Engineer: The target is the DUF3343 domain-containing protein from Bacilli bacterium, possibly a single domain of it: MHSESLKLLITFPTISDAIALEKYCHLHNIPGRLIPTPRKYSSGCGHAWCTELDYREDIIQLMDKYQIDYDGIYEYI

The starting minibinder is: GRLSEEEREEIREIIRRYGPLLYRYYMRKYGGDDPEALRRLFRELINIFLPVDDEQLAEAYREFLRFIGLLQ

Modelled complex:
């Protein structure tokens, strides 16, 4: 049985925004990955960034710095 | 201009990693009926990682189309 833990999920208006965030997270050693957007969130671009909750502020700062648009930030199981 | 061998290798990796995501997004949003949108989306994808001019884009775009099965 898998351990259940909350993750940080970020959704995007375009796929370009999603891919840009993955690039800059990689460059700044922030772990995570793009996953298909879970059905219960707004559809946006169809992929979302999933990472640990601890990185919330780091990711907000990256998106502001690199002008990456997002639709929402959620806690996801 | 022309792509260096290093740039070609980088573009192949970008296509392998993100090409399927880009194509699924294109099919969902545009219904597969807007070739100019697909080319623009591909330019946006590549430009996240490296700048390309129109000649370089055309070379890279042919590789992408072959990868997703739209070019023989």
């Amino acid at each position: 049985m898998h351990s259940e833990s909350l993750k940080l999920l970020i959704t995007f208006p375009t796929i370009s925004d999603a891919i840009a965030l993955e690039k800059y997270c990689h460059l700044h050693n922030i772990p995570g990955r793009l996953i298909p957007t879970p059905r219960k969130y707004s559809s946006g671009c169809g992929h979302a960034w999933c990472t640990e909750l601890d990185y919330r502020e780091d990711i907000i700062q990256l998106m502001d710095k690199y002008q990456i648009d997002y639709d929402g930030i959620y806690e996801y199981i | 201009g022309r792509l260096s061998e290093e740039e070609r290798e980088e573009i192949r990796e970008i296509i392998r990693r993100y090409g399927p995501l880009l194509y699924r997004y294109y099919m969902r949003k545009y219904g597969g009926d807007d070739p100019e949108a697909l080319r623009r989306l591909f330019r946006e994808l590549i430009n996240i990682f490296l700048p390309v001019d129109d000649e370089q884009l055309a070379e890279a775009y042919r590789e992408f189309l072959r990868f997703i099965g739209l070019l023989q």

Analyst: All structures and binding effects here are computational predictions, not experimental measurements.

Engineer: What happens with R17L and L21P in the binder's first helix?

Analyst: The pair is predicted to be severely damaging. In the starting design, R17 forms a salt bridge with target E22, and L21 rests against target I15 and H47. The variant cannot be placed reliably. Leucine removes the charge and proline tends to break helices, so either could be responsible.

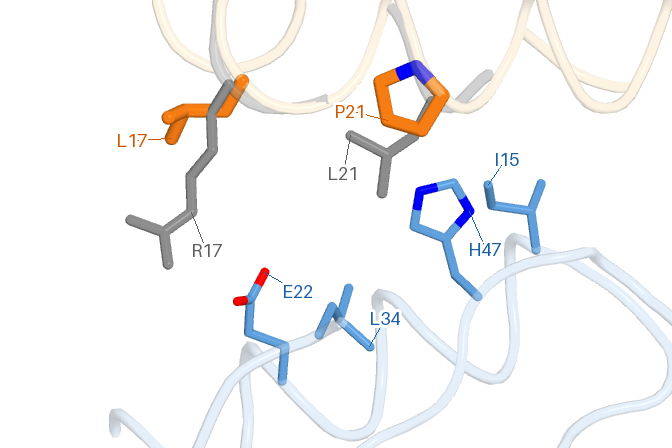
R17L and L21P near target I15, E22, L34 and H47, with old side chains gray, new ones orange and target residues blue. Dashes in these pictures mark polar contacts in a single prediction; the description keeps to bonds found in a majority of the models.

Engineer: And R24A with M27V, in the same helix?

Analyst: That design is expected to be a stronger binder and becomes the reference. R24 only grazes target H47, while A24 and both residues at 27 make no lasting contact, so the contacts leave the gain unexplained.

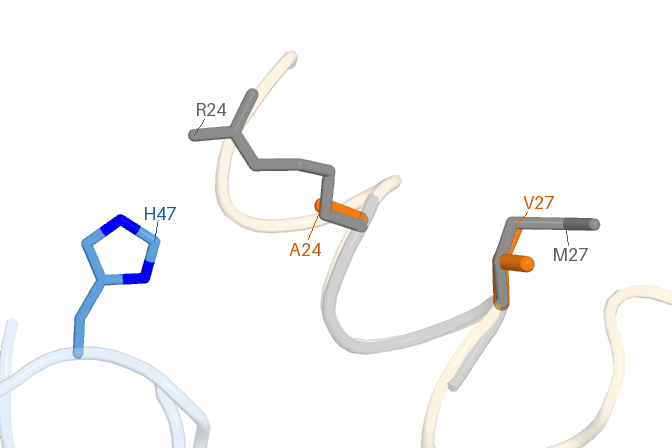
R24A and M27V, with target H47.

Engineer: How does it respond to R28K plus F49Y, the latter in helix 2?

Analyst: The calculation strongly disfavors them. In the reference, R28 hydrogen-bonds to the backbone of target G44, whereas lysine just brushes G46. F49 lies against target I19 and K23, but tyrosine keeps only K23, although binder L21 now reaches I19. Losing either the backbone bond or the ring's nonpolar contact could be costly.

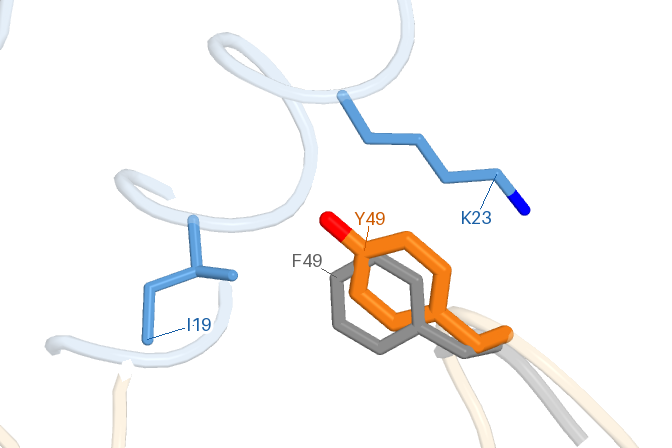
F49Y beside target I19 and K23.

Engineer: What about R17P with L45D?

Analyst: They are computed to be highly unfavorable, and no dependable binding arrangement emerges. Proline cannot keep R17's salt bridge to target E22. L45, in helix 2, normally covers target I19, where a charged aspartate is probably a poor partner.

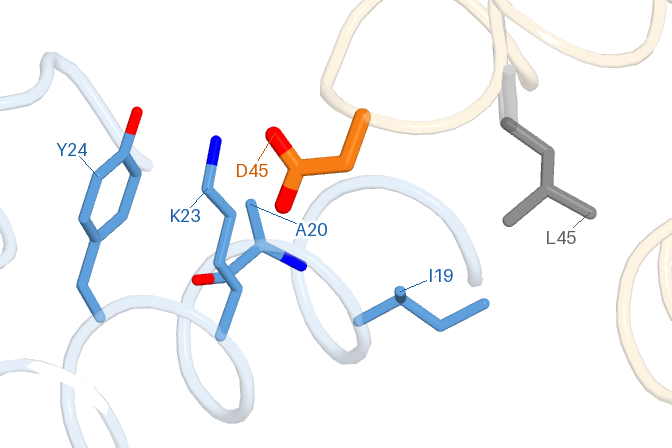
L45D laid onto the earlier design's pose, with target I19, A20, K23 and Y24.

Engineer: Suppose Y18F, in helix 1, is combined with R28K.

Analyst: A much weaker binder is expected, with an uncertain position on the target. Y18 sits against target I19 and E22 and hydrogen-bonds to E22. Phenylalanine lacks the hydroxyl for that bond, but lysine may also give up R28's bond to target G44, so the blame cannot be assigned.

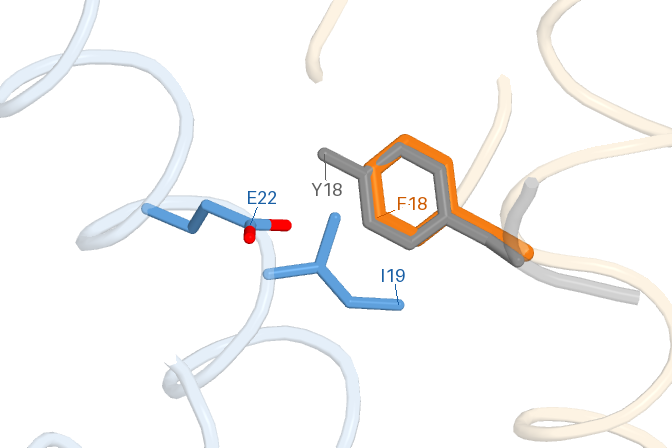
Y18F beside target I19 and E22.

Engineer: What does I48V do alone, in helix 2?

Analyst: It is predicted to destabilize the complex. I48 touches target S16, I19 and A20. The shorter valine retains only A20, along with the backbone hydrogen bond to target K23. Binder Y25 also loses target T14, and binder E44 its hydrogen bond to S16, suggesting a looser fit in this background.

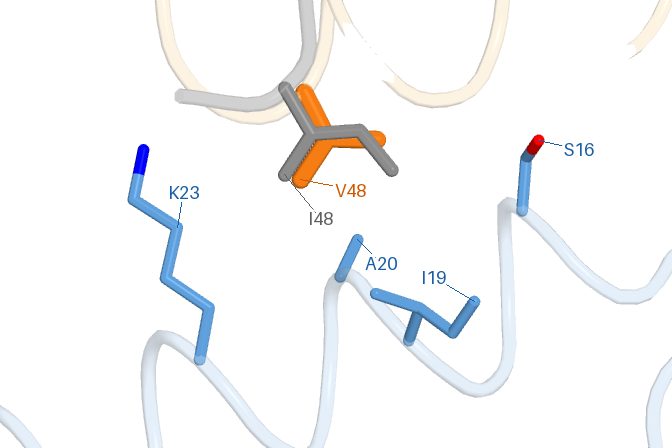
I48V among target S16, I19, A20 and K23.

Engineer: And E44N, a turn earlier in that helix?

Analyst: This is computed to be unfavorable. Glutamate hydrogen-bonds to target S16, while the shorter, neutral asparagine hardly reaches it. The lost bond is a plausible cause.

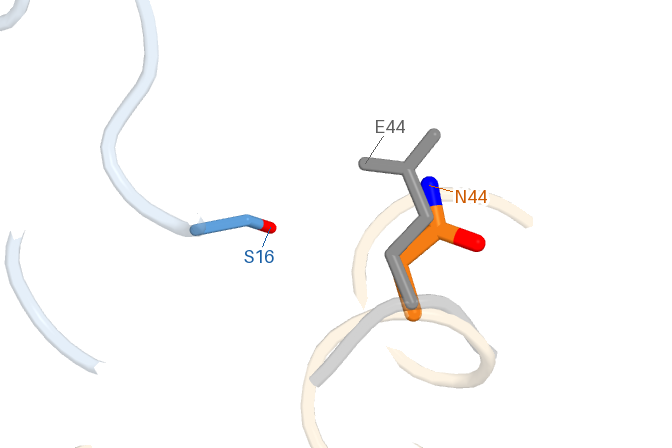
E44N beside target S16.

Engineer: How does R17P fare alongside L45F?

Analyst: The combination is predicted to be very damaging and yields no trustworthy placement. Phenylalanine keeps position 45 nonpolar, though it may crowd target I19. Since proline again removes the salt bridge to E22 and may distort helix 1, this says little about phenylalanine itself.

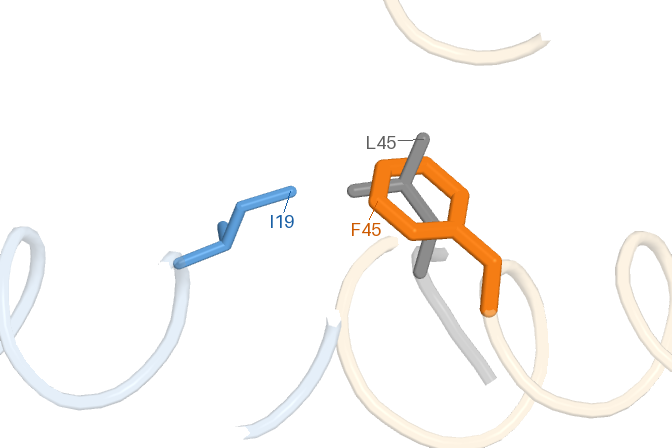
L45F laid onto the earlier design's pose, with target I19.

Engineer: What comes of Y25H and R28P, further along helix 1?

Analyst: They are predicted to destabilize the complex greatly. Y25 spans target T14, I15 and C45, and the smaller histidine loses T14. Proline at 28 gives up the bond to target G44 without a replacement. Together they probably loosen the hold on these target loops.

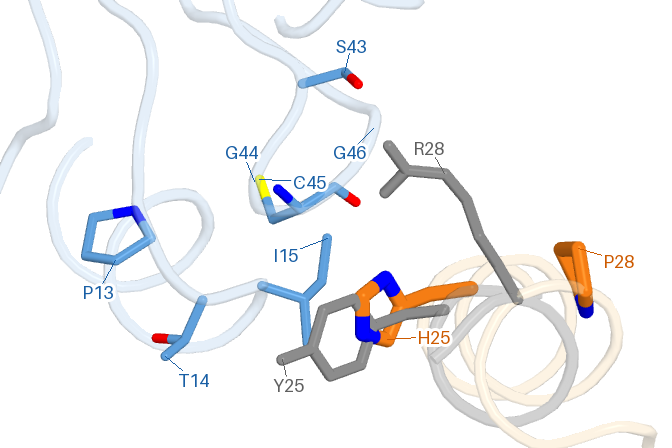
Y25H and R28P, with target P13, T14, I15, S43, G44, C45 and G46.

Engineer: What about L41E in helix 2?

Analyst: The calculation favors it, making this the new reference. L41 has no persistent target contact, and glutamate only skims target S16, while binder E44 loses its hydrogen bond there. A polar residue may suit this peripheral position, but the contacts give no clear explanation.

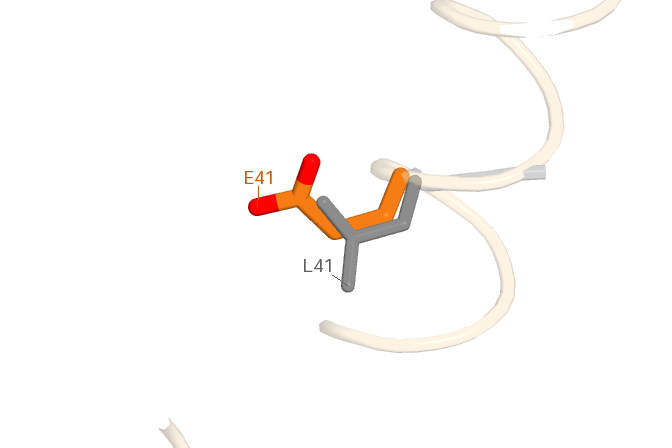
L41E, with no target residue close enough to be drawn.

Engineer: What if Y18L accompanies E41L, which restores the original leucine?

Analyst: That design is expected to be a far weaker binder, and its docking is unreliable. Leucine at 18 has neither the ring that lies on target I19 and E22 nor the hydroxyl that bonds to E22. The reversal at 41 also undoes a predicted gain, so both may contribute.

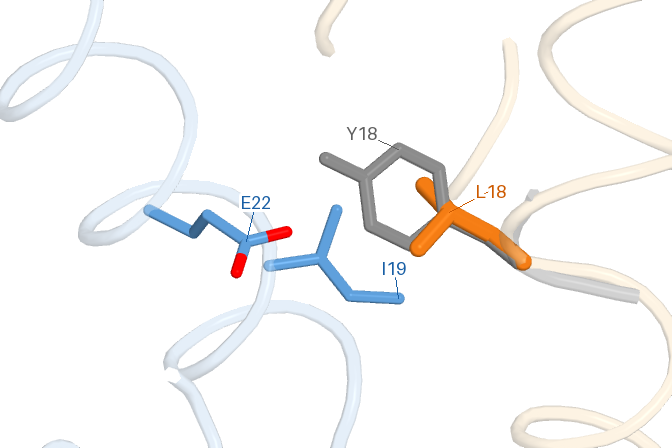
Y18L laid onto the earlier design's pose, with target I19 and E22.

Engineer: How about R17L, E44R, L45A and F49M together?

Analyst: The set is heavily disfavored by the calculation. L17 loses the salt bridge to target E22, and R44 makes only glancing contact with target T14 and S16. A45 gains a backbone hydrogen bond to S16 but leaves target I19, as does binder I48. M49 keeps target I19 and K23. The lost charge pair and thinner cover over I19 are likely costs.

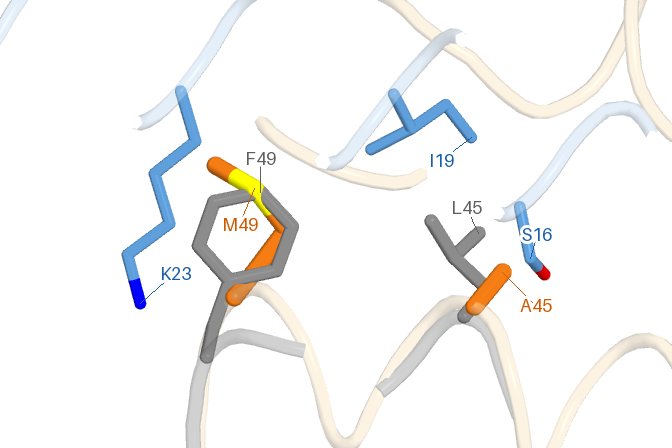
F49M and L45A, with target S16, I19 and K23.

Engineer: And E36A, E44Y and I48A in helix 2, with L57F in helix 3?

Analyst: These are computed to be very unfavorable, leaving no credible bound arrangement. E36 and L57 have no stable target contact in the reference, and E44 scarcely meets target S16. Alanine removes most of the side chain that I48 lays across target S16, I19 and A20, which makes it a suspect, though nothing isolates it.

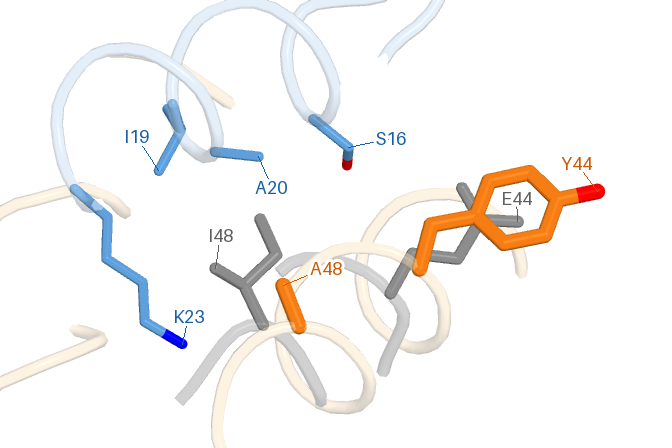
I48A and E44Y, with target S16, I19, A20 and K23.

Engineer: What happens when I48V is paired with A24E?

Analyst: The pair is predicted to be advantageous and is carried into the reference. E24 lightly touches target H47, which alanine does not reach. V48 again keeps target A20 and the backbone bond to K23, and now binder L45 gains a backbone hydrogen bond to target S16. Valine alone is disfavored in the earlier background, so its effect may depend on positions 24 and 41, or A24E may outweigh its cost.

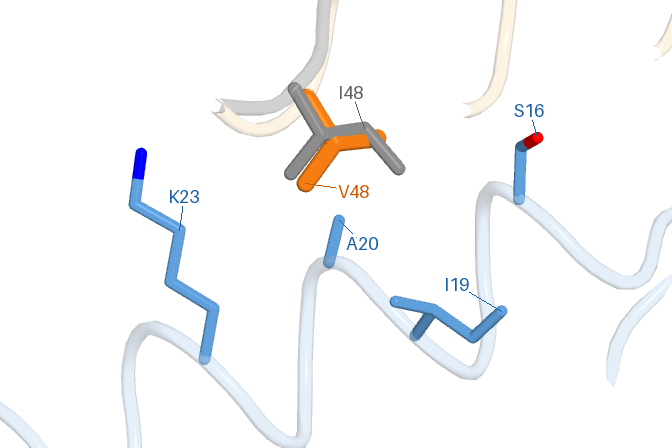
I48V among target S16, I19, A20 and K23.

Engineer: What about P20H and K29R in helix 1, L65K in helix 3 and L71P in the tail loop?

Analyst: Together they are predicted to stabilize the complex, and the reference now includes all four. None makes sustained target contact before or after. Binder Y18 stops resting against target E22 but keeps its hydrogen bond. Removing a helical proline might help the fold, but the contacts do not account for the gain.

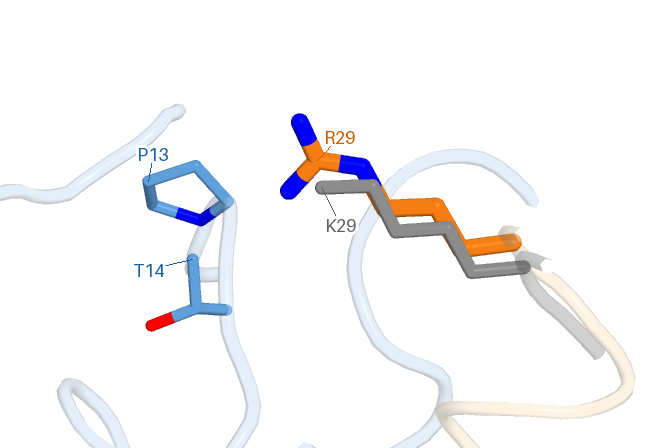
K29R, with target P13 and T14.

Engineer: How does E44N do now, with E63A in helix 3?

Analyst: The design is predicted to be tolerated, with essentially no change, so the reference stays. Glutamate and asparagine both merely graze target S16, and position 63 makes no regular contact. Unlike in the earlier E44N design, there is no hydrogen bond left to lose, which may explain the difference.

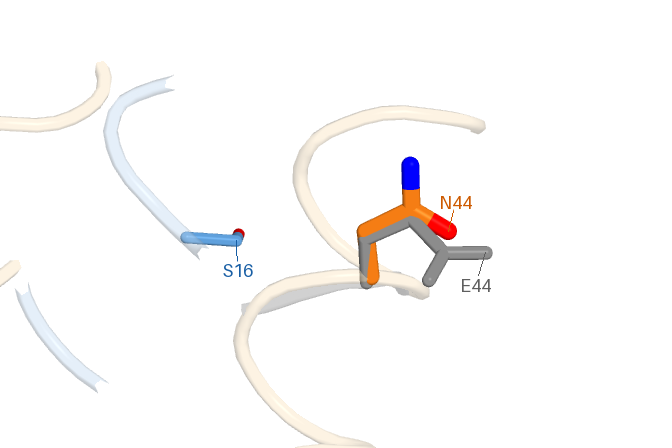
E44N beside target S16.

Engineer: What does F49V do by itself?

Analyst: It is computed to be strongly unfavorable. Phenylalanine covers target I19 and K23, while valine loses I19 and only just reaches K23. Binder V48 picks up I19, evidently without compensating. The position appears to need a large nonpolar side chain.

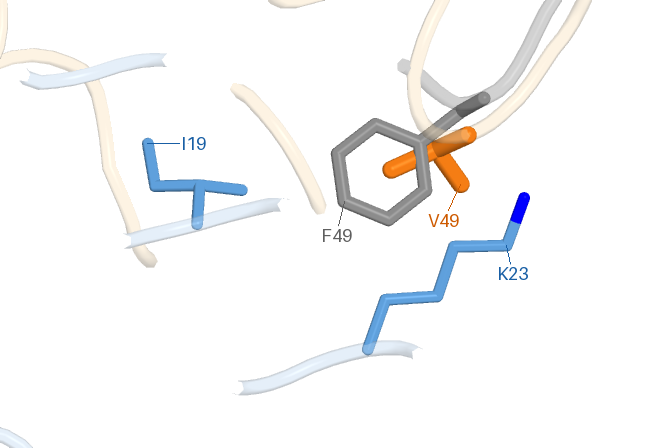
F49V beside target I19 and K23.

Engineer: And Y18R?

Analyst: Arginine is expected to make a much weaker binder. It replaces tyrosine's hydrogen bond to target E22 with a salt bridge, but loses target I19, and the binder shifts on the target. Pairing charges apparently cannot make up for that nonpolar contact.

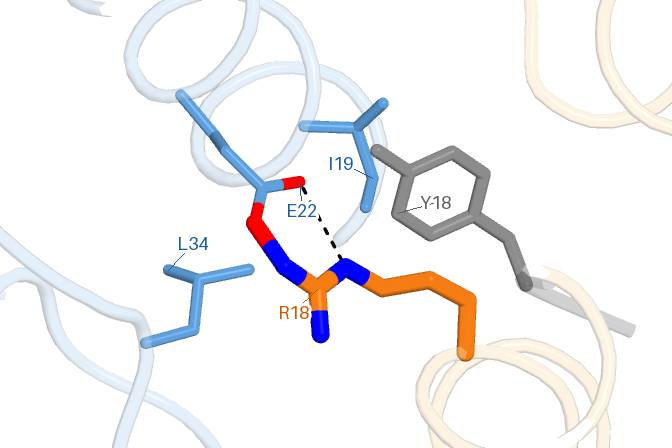
Y18R, with target I19, E22 and L34.

Engineer: What about Y18I?

Analyst: It is disfavored by the calculation, though less severely than arginine. Isoleucine keeps target I19, and binder V48 gains contact there too, but the hydrogen bond to E22 disappears. Tyrosine probably suits this spot because it serves both target residues.

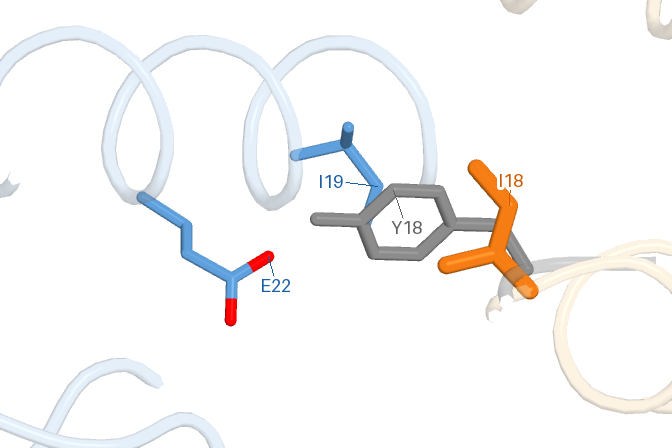
Y18I beside target I19 and E22.

Engineer: Which design comes out best overall?

Analyst: It is the reference carrying P20H, R24E, M27V, K29R, L41E, I48V, L65K and L71P. It is predicted to bind far better than the start, with a confidently modelled interface. Its sequence is: GRLSEEEREEIREIIRRYGHLLYEYYVRRYGGDDPEALRREFRELINVFLPVDDEQLAEAYREFKRFIGLPQ

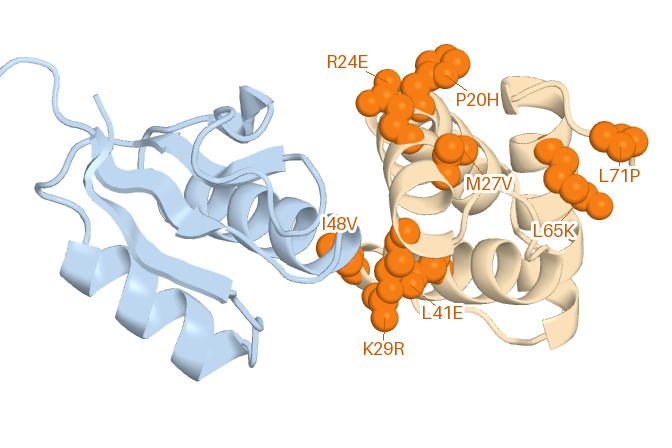
The final complex, with the target pale blue, the binder pale orange and side chains that differ from the start as orange spheres.

Engineer: What does this target want from a binder?

Analyst: The predictions favor nonpolar cover over target I15, I19 and A20, edged by polar partners for E22. In binder helix 1, that means positively charged R17 for E22, and Y18 with its ring on I19 and its hydroxyl on E22. Nonpolar L21 meets target I15 and H47, aromatic Y25 spans T14, I15 and C45, and the long R28 lies against G46.

In helix 2, they favor L45 on target I19 and a large nonpolar F49 across I19 and K23. A branched residue at 48 covers A20, with valine accepted in the later background. The backbones of 45 and 48 bond to target S16 and K23. Glutamate is preferred to leucine at the peripheral position 41.

They disfavor replacing Y18 or shrinking F49 to valine. Designs that change R17, L45 or R28, or put proline at the contacting positions of helix 1, also fare poorly, although those substitutions only appear in combinations. The predicted gains come largely from changes at or beyond the interface's edge, with these central residues kept.